# Side-chain replacements in a minibinder against a Sedimenticola DUF3108 protein

The starting design is a 68-residue, three-helix minibinder that lies mainly against the strands of its target, a DUF3108 domain-containing protein from Sedimenticola.

Target sequence: MNGRPVRSLLTLLLATWLVPLPGIAQPAASGQTIKPYSAEYRVSMGSLVIGRANITLRLSDDGQYSYRAYTATVGLAAVFRKDEITEQSEGRIVDDTIIPSRYLYTHKRPKRTRQVNLDFNWPASRVANQTAGSLWSMEIPKGTQDKFSQQLALILALGRGDRAAEYQVADGGLLKSYRYTEVNRELISTESGEYQTIKLARNKDDRPSRATLWFAPELNYLPVKIAKHEKDGDYVMELISVTWQDGES

Starting design: SLIKKILKAIYIVFYVIFGPSDFDDLNPDNPEEVIKKYIPKNTPEEGKEVREKEYREDLKEFKKIEKL

Computed backbone of the complex, before any changes:
Amino acid sequence: MNGRPVRSLLTLLLATWLVPLPGIAQPAASGQTIKPYSAEYRVSMGSLVIGRANITLRLSDDGQYSYRAYTATVGLAAVFRKDEITEQSEGRIVDDTIIPSRYLYTHKRPKRTRQVNLDFNWPASRVANQTAGSLWSMEIPKGTQDKFSQQLALILALGRGDRAAEYQVADGGLLKSYRYTEVNRELISTESGEYQTIKLARNKDDRPSRATLWFAPELNYLPVKIAKHEKDGDYVMELISVTWQDGES
Amino acid sequence: SLIKKILKAIYIVFYVIFGPSDFDDLNPDNPEEVIKKYIPKNTPEEGKEVREKEYREDLKEFKKIEKL
């Protein structure tokens, strides 16, 4: 092969020039790339603004997280009906994995309030579920997420270079499988700016995908848009603003 | 009507999209088939009963909105 084709010389130069060092095995995408933040989203269907969601992530020095969401009807929709959802996941981040400990969901609506509480017991490989005045437990595999912690787990996975994920999700005494797969990359324009994004489709169990999510690497892989595909059209949750807890806006 | 569209949109957001049971279709042609899909046979019996009751209650509320 010595000196035969010009393409061999060019290939050698490219390989020599572009050969990544073995130490560049991408260790920088650890769980420490996620930062405490607060983000606000608008929830709409077409031109109809329905609600607003505020998501907050707090991290402690010992690797514990608190992940909270507040979603409520706003504007014209709130005139007709006031609904509020609070959702909270707490646990630990260990070696770029999310280990939930507790999950609380509250939906306040005109006639009633509904709560779901999960309490994870990892030494026993079980989760206790409390809803509608009933308490029971079920066995869970390692890596099981709650309904909200799976989003945090996915952000971490994308940050370390993953472009597909599957989670078992404990949801009110049920165990469901969520699969995320990359569809493409695209530019998304929001009120807060334009973002290059990784577009994922979400499938539950063996059902066709009904949700699409766009994640922005420049926002530490936070979602900038989530579309839920329903029979009457798309319901879209779109980023309005992000505030980073270390004093950045 | 516009009011019905607004009420239905609130319901979809808060009961379907952000709902605690995560049932993807609270307006099915055949609710028994949906229940069988989302409450697997290996679910603890108490969990099946609670999840089924919650789904049927949410479905009843959605159907009241459709009547408007």
């Amino acid at each position: 092969m010595n000196g035969r084709p010009v393409r061999s010389l060019l290939t050698l130069l490219l390989a020599t020039w572009l050969v990544p060092l073995p130490g560049i095995a991408q260790p920088a995408a650890s769980g420490q790339t996620i930062k405490p933040y607060s983000a606000e989203y608008r929830v709409s269907m077409g031109s109809l603004v329905i609600g607003r969601a505020n998501i907050t992530l707090r991290l402690s020095d010992d690797g514990q997280y608190s992940y909270r969401a507040y979603t409520a009807t706003v504007g014209l929709a709130a005139v007709f009906r006031k609904d509020e959802i609070t959702e909270q996941s707490e646990g630990r981040i260990v070696d770029d994995t999310i280990i939930p400990s507790r999950y609380l969901y509250t939906h306040k609506r005109p006639k009633r309030t509904r709560q779901v509480n999960l309490d994870f017991n990892w030494p026993a490989s079980r989760v206790a579920n409390q809803t509608a005045g009933s308490l029971w437990s079920m066995e869970i595999p390692k890596g099981t997420q709650d309904k909200f912690s799976q989003q945090l787990a996915l952000i971490l996975a994308l940050g370390r270079g993953d472009r597909a994920a599957e989670y078992q999700v404990a949801d009110g005494g049920l165990l469901k499988s969520y699969r995320y797969t990359e569809v493409n990359r695209e530019l998304i324009s929001t009120e807060s700016g334009e973002y290059q994004t990784i577009k994922l489709a979400r499938n539950k169990d063996d059902r066709p995908s009904r949700a699409t999510l766009w994640f922005a690497p420049e926002l530490n892989y936070l979602p900038v848009k989530i579309a839920k595909h329903e029979k009457d059209g798309d319901y879209v949750m779109e980023l309005i603003s992000v505030t980073w807890q270390d004093g950045e806006s | 009507s516009l009011i019905k569209k607004i009420l239905k949109a609130i319901y979809i957001v808060f009961y379907v999209i952000f709902g605690p049971s995560d049932f993807d279709d609270l307006n099915p042609d055949n609710p028994e088939e949906v229940i069988k899909k989302y409450i697997p046979k290996n679910t603890p019996e108490e969990g099946k009963e609670v999840r089924e009751k919650e789904y049927r209650e949410d479905l009843k509320e959605f159907k009241k909105i459709e009547k408007l």

Helix 1 lays hydrophobic side chains across target residues including V43, I50, F80 and Y235. The following loop reaches the target's K176 and K204, while helix 3 presents carboxylates to its R81, R109, R112 and R114. All structures and changes in binding are computed, not measured.

## 1. I17F and F18Q

In helix 1, I17 rests on target K228 and Y235, while F18 touches T71 and M237 and makes a backbone hydrogen bond to Y105. Once both replacements are introduced, the predicted interaction strengthens, and this variant becomes the current lead. F17 meets target I226, K228 and M237, whereas Q18 only grazes its neighbours. The new ring may improve packing, but the two effects are not separated here.

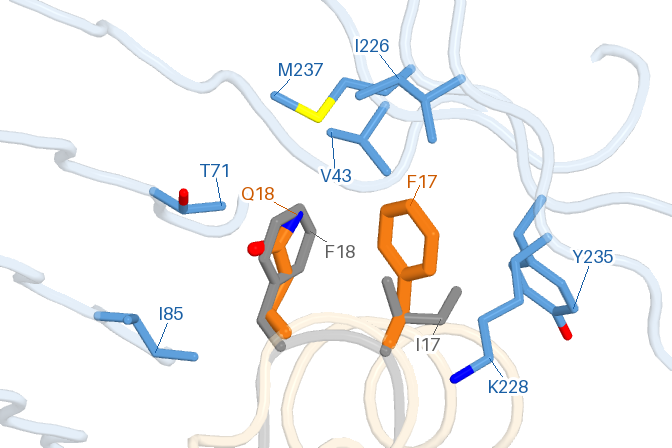
I17F and F18Q, with old side chains gray, new ones orange, and target residues, including T71, I226, K228 and M237, blue. Throughout, dashed lines are the polar contacts of just the one model drawn; only those that persist from model to model count as bonds in the text.

## 2. L7D

L7 in helix 1 lies against target F80 and R81. The modelled consequence for complex formation is a large loss. D7 scarcely reaches R81, which also loses its bonds to binder Y15 and E61. A short carboxylate probably cannot provide leucine's nonpolar cover.

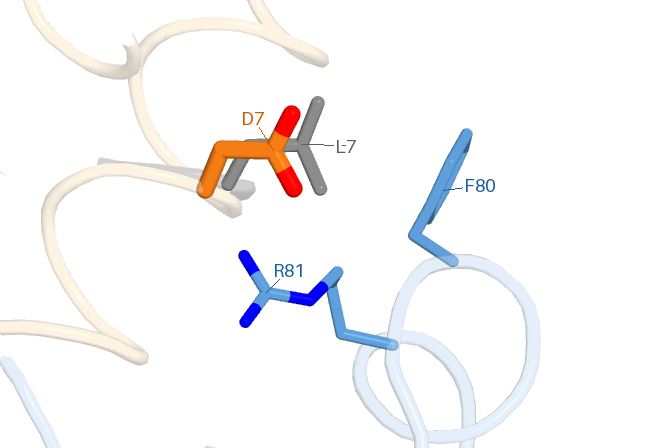
L7D beside target F80 and R81.

## 3. G47I

G47 in helix 3 only brushes target W136. Isoleucine is predicted to make the design bind worse. I47 contacts S134 and W136, but binder V50 loses W136 and R51 loses L174, suggesting that the added bulk displaces its neighbours.

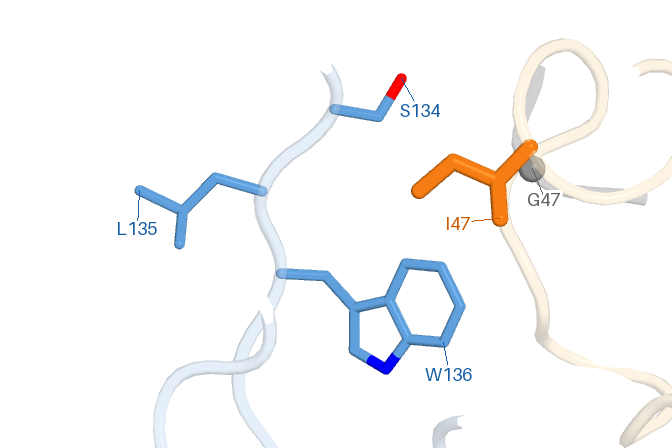
G47I near target S134 and W136, with the old binder overlaid on the new pose.

## 4. Y15W

Y15 in helix 1 hydrogen-bonds to target R81 and R109 and leans on H107. After the replacement, predicted affinity is lower. W15 still touches H107 and R109 but makes neither hydrogen bond, plausibly because it lacks the hydroxyl.

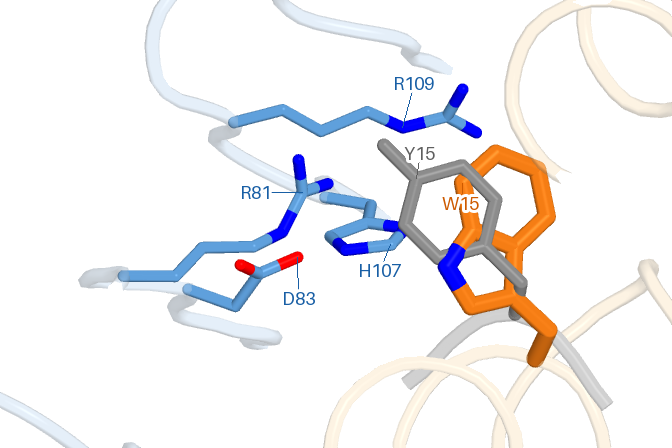
Y15W among target R81, H107 and R109.

## 5. L7F and E61W

L7 contacts target F80 and R81, and E61 in helix 3 forms salt bridges with R81 and R109. This variant is predicted to be a poorer binder than the current lead. F7 keeps leucine's partners, while W61 merely rests against R81. Lost charge pairing may be responsible, although neither replacement is isolated.

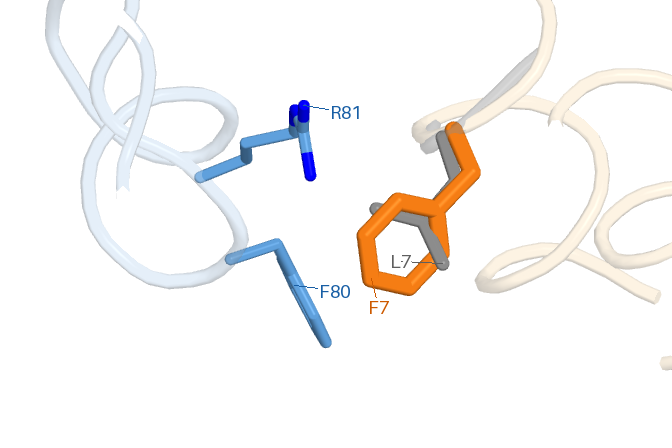
L7F beside target F80 and R81.

## 6. Y38V and T43Y

Y38 in helix 2 touches target L174 and K176, and loop residue T43 also touches L174. With both replaced, the predicted interaction is about the same, and the current lead stays. V38 largely withdraws, while Y43 covers target G172 through L174 and hydrogen-bonds to the G172 backbone. Gain and loss may cancel.

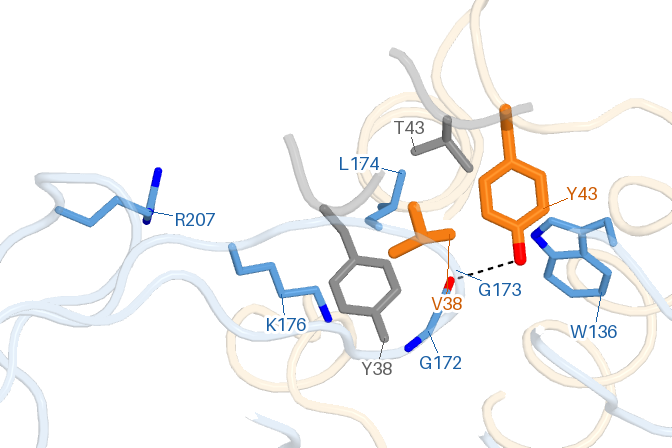
Y38V and T43Y around target G172, L174 and K176.

## 7. P20Y

P20, in the loop after helix 1, sits against target Y105, R114 and V116. The computed effect on binding is a gain, and Y20 joins the current lead. Tyrosine keeps those contacts, adds K147, D171 and G172, and hydrogen-bonds to Y103. It appears to fill space that proline cannot reach.

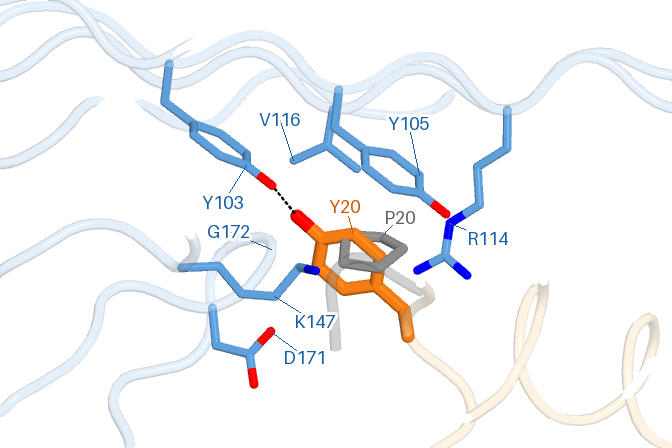
P20Y among target Y103, Y105, K147 and D171.

## 8. I10L

I10 in helix 1 contacts target T73, A77 and R81. Leucine is expected to make the design bind worse. L10 retains these partners and adds I50, so its own contacts do not explain the decline.

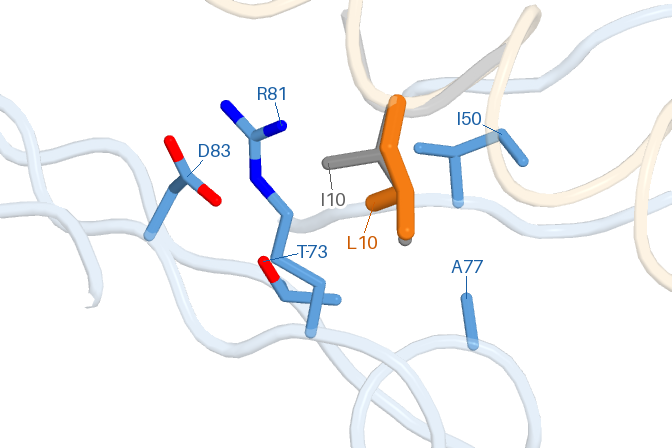
I10L near target I50, T73, A77 and R81.

## 9. Y15D

Y15 lies against target H107 and hydrogen-bonds to R81 and R109. After the change to aspartate, modelled affinity is lower. D15 forms salt bridges with both arginines but gives up the ring contacts and approaches the target's acidic D83. Together with Y15W, this suggests that the site favors ring and hydroxyl combined.

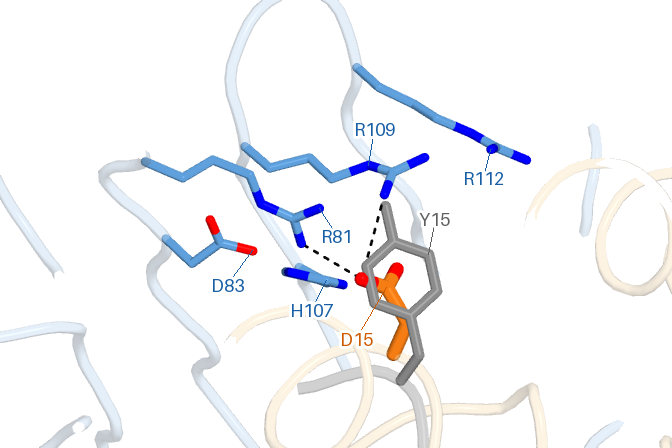
Y15D among target R81, D83, H107 and R109.

## 10. I10L and P44M

I10 touches target T73, A77 and R81, while loop residue P44 meets W136 and M138. The pair is expected to give a far poorer binder than the current lead. L10 keeps its partners, M44 loses M138, and binder F17 loses I226 and M237. Since I10L alone costs less, removing proline's rigidity may add to the damage.

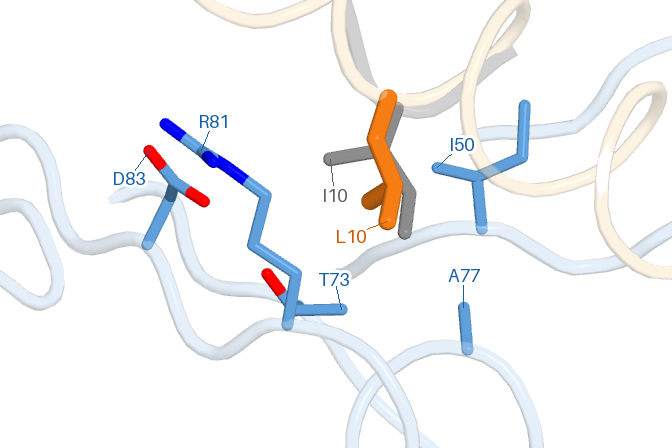
I10L beside target T73, A77 and R81.

## 11. E57R

E57 in helix 3 forms a salt bridge with target R112. Once arginine is introduced, the predicted interaction weakens. R57 puts a positive charge beside R112, presumably turning attraction into repulsion.

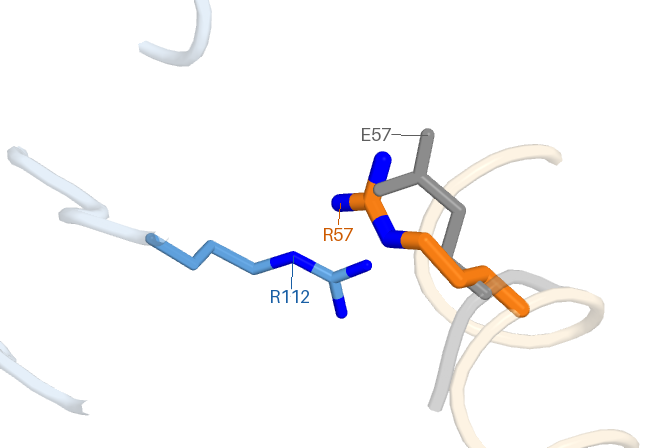
E57R beside target R112.

## 12. R51V

R51 in helix 3 hydrogen-bonds to the target backbone at D171 and G172 and touches L174, close to positively charged R114 and K176. The modelled result is a loss of binding. V51 contacts W136, G173 and L174, and the pose shifts. Arginine's backbone bonds may anchor the helix well enough to outweigh the nearby like charges.

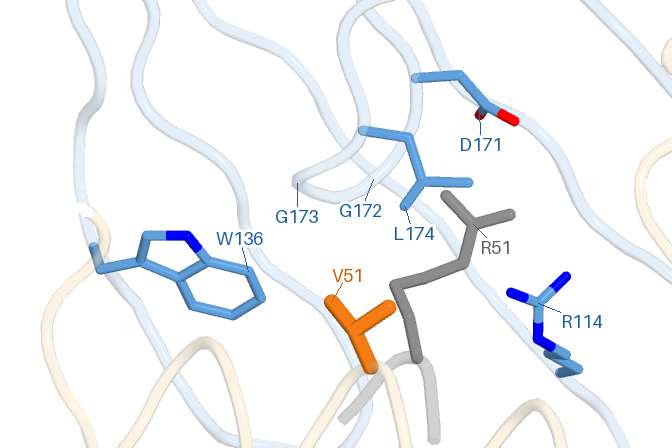
R51V among target W136, D171, G172 and L174.

## 13. Q18F

Q18 makes only glancing contact with target T71, I85, Y105, K147 and M237. Restoring phenylalanine is predicted to make the design bind better, and it enters the current lead. F18 settles against V43, T71 and M237, with a backbone hydrogen bond to K147. This largely nonpolar patch seems to prefer the ring, which suggests that I17F supplies the gain in variant 1.

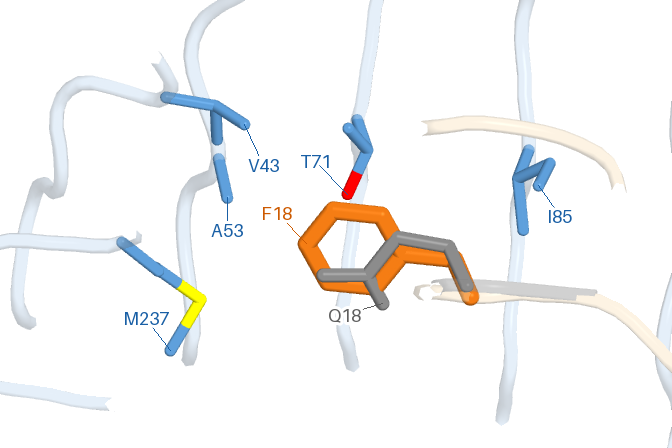
Q18F among target V43, T71 and M237.

## 14. E61Y

In the current lead, E61 pairs with target R81 and R112. After the replacement, computed affinity is much lower. Y61 hardly reaches R81, and binder Y20 loses its hydrogen bond to Y103. As with E61W, a neutral ring probably cannot stand in for a carboxylate among these arginines.

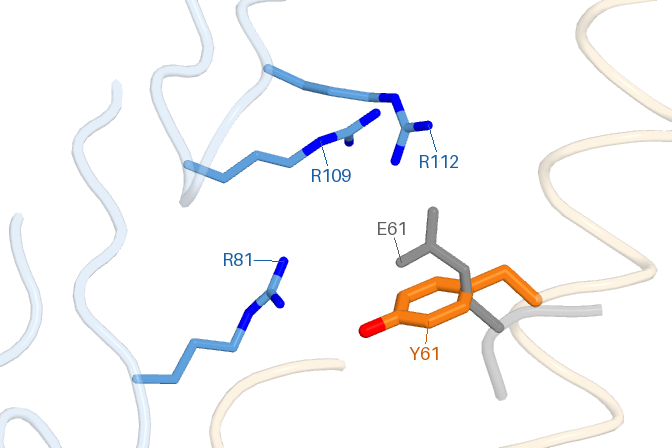
E61Y near target R81, R109 and R112.

## 15. Y20N and F23Q

Y20 hydrogen-bonds to target Y103 and touches Y105, V116, K147, D171 and G172; F23, in the same loop, makes a backbone hydrogen bond to R210. This variant is predicted to bind less well than the current lead. N20 touches only R114, and Q23 has no persistent partner. Losing tyrosine's packing is a plausible cause, though F23Q may contribute.

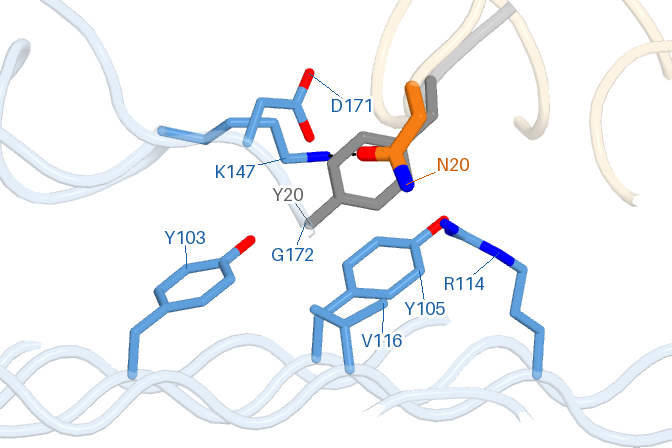
Y20N among target Y103, Y105 and R114.

## 16. Y20N and F23E

The same loop residues change, Y20 beside target Y103 and F23 beside R210. With both replacements in place, the predicted interaction weakens. N20 hydrogen-bonds to K147 and makes a backbone bond to K176, while E23 pairs with R202. These polar contacts apparently do not compensate for removing the two rings.

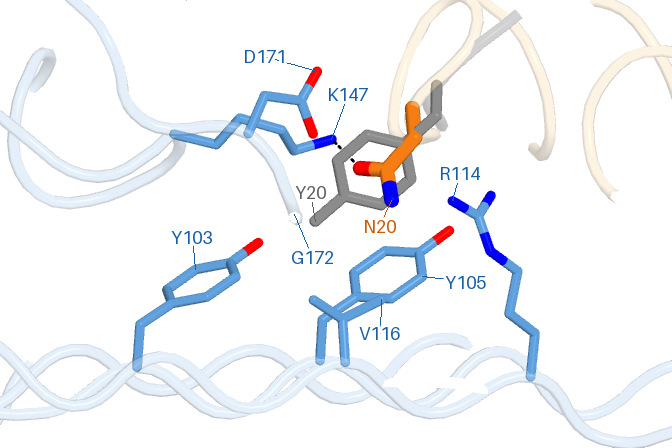
Y20N near target Y103, R114 and K147.

## 17. F14L

F14 in helix 1 spans target T71, A72, T73, D83 and I85. Leucine is predicted to make the design bind far worse. L14 loses T71 and A72, and binder I6, I10 and V13 also shed contacts. The larger ring probably seats this whole stretch of helix.

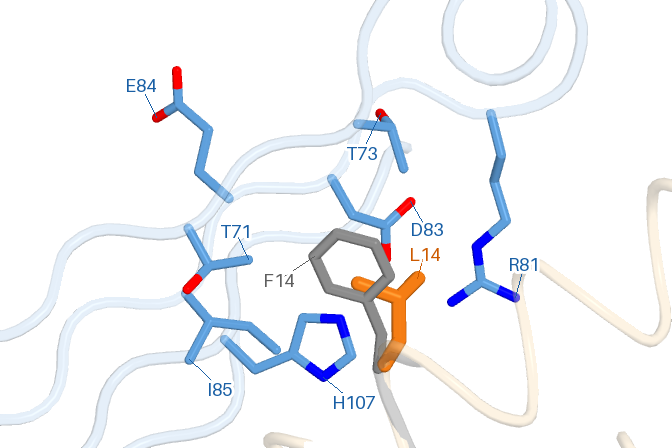
F14L among target T71, T73, D83 and I85.

## What the target favors

The best design overall is variant 13, which differs from the start by I17F and P20Y and is predicted to bind far better.

Final design: SLIKKILKAIYIVFYVFFGYSDFDDLNPDNPEEVIKKYIPKNTPEEGKEVREKEYREDLKEFKKIEKL

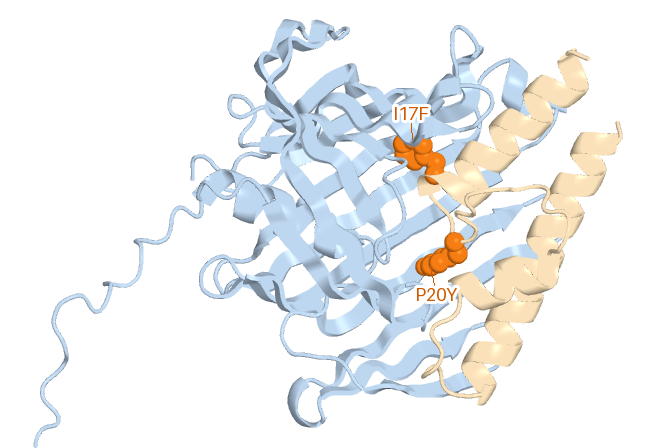
The final complex, with the target pale blue, the binder pale orange, and the I17F and P20Y side chains as orange spheres.

The predictions favor a hydrophobic face on binder helix 1, with leucine at 7, isoleucine at 10 and phenylalanine at 14, 18 and probably 17. Tyrosine suits positions 15 and 20, where it combines packing with hydrogen bonding. Helix 3 does best with glutamates at 57 and 61 facing the target's arginines, and with arginine at 51 reaching the target backbone. Glycine at 47 and probably proline at 44 are worth keeping.

The same predictions argue against shrinking the interface rings, exchanging packed side chains for short polar ones, adding bulk at 47, and removing or reversing the negative charges at 57 and 61.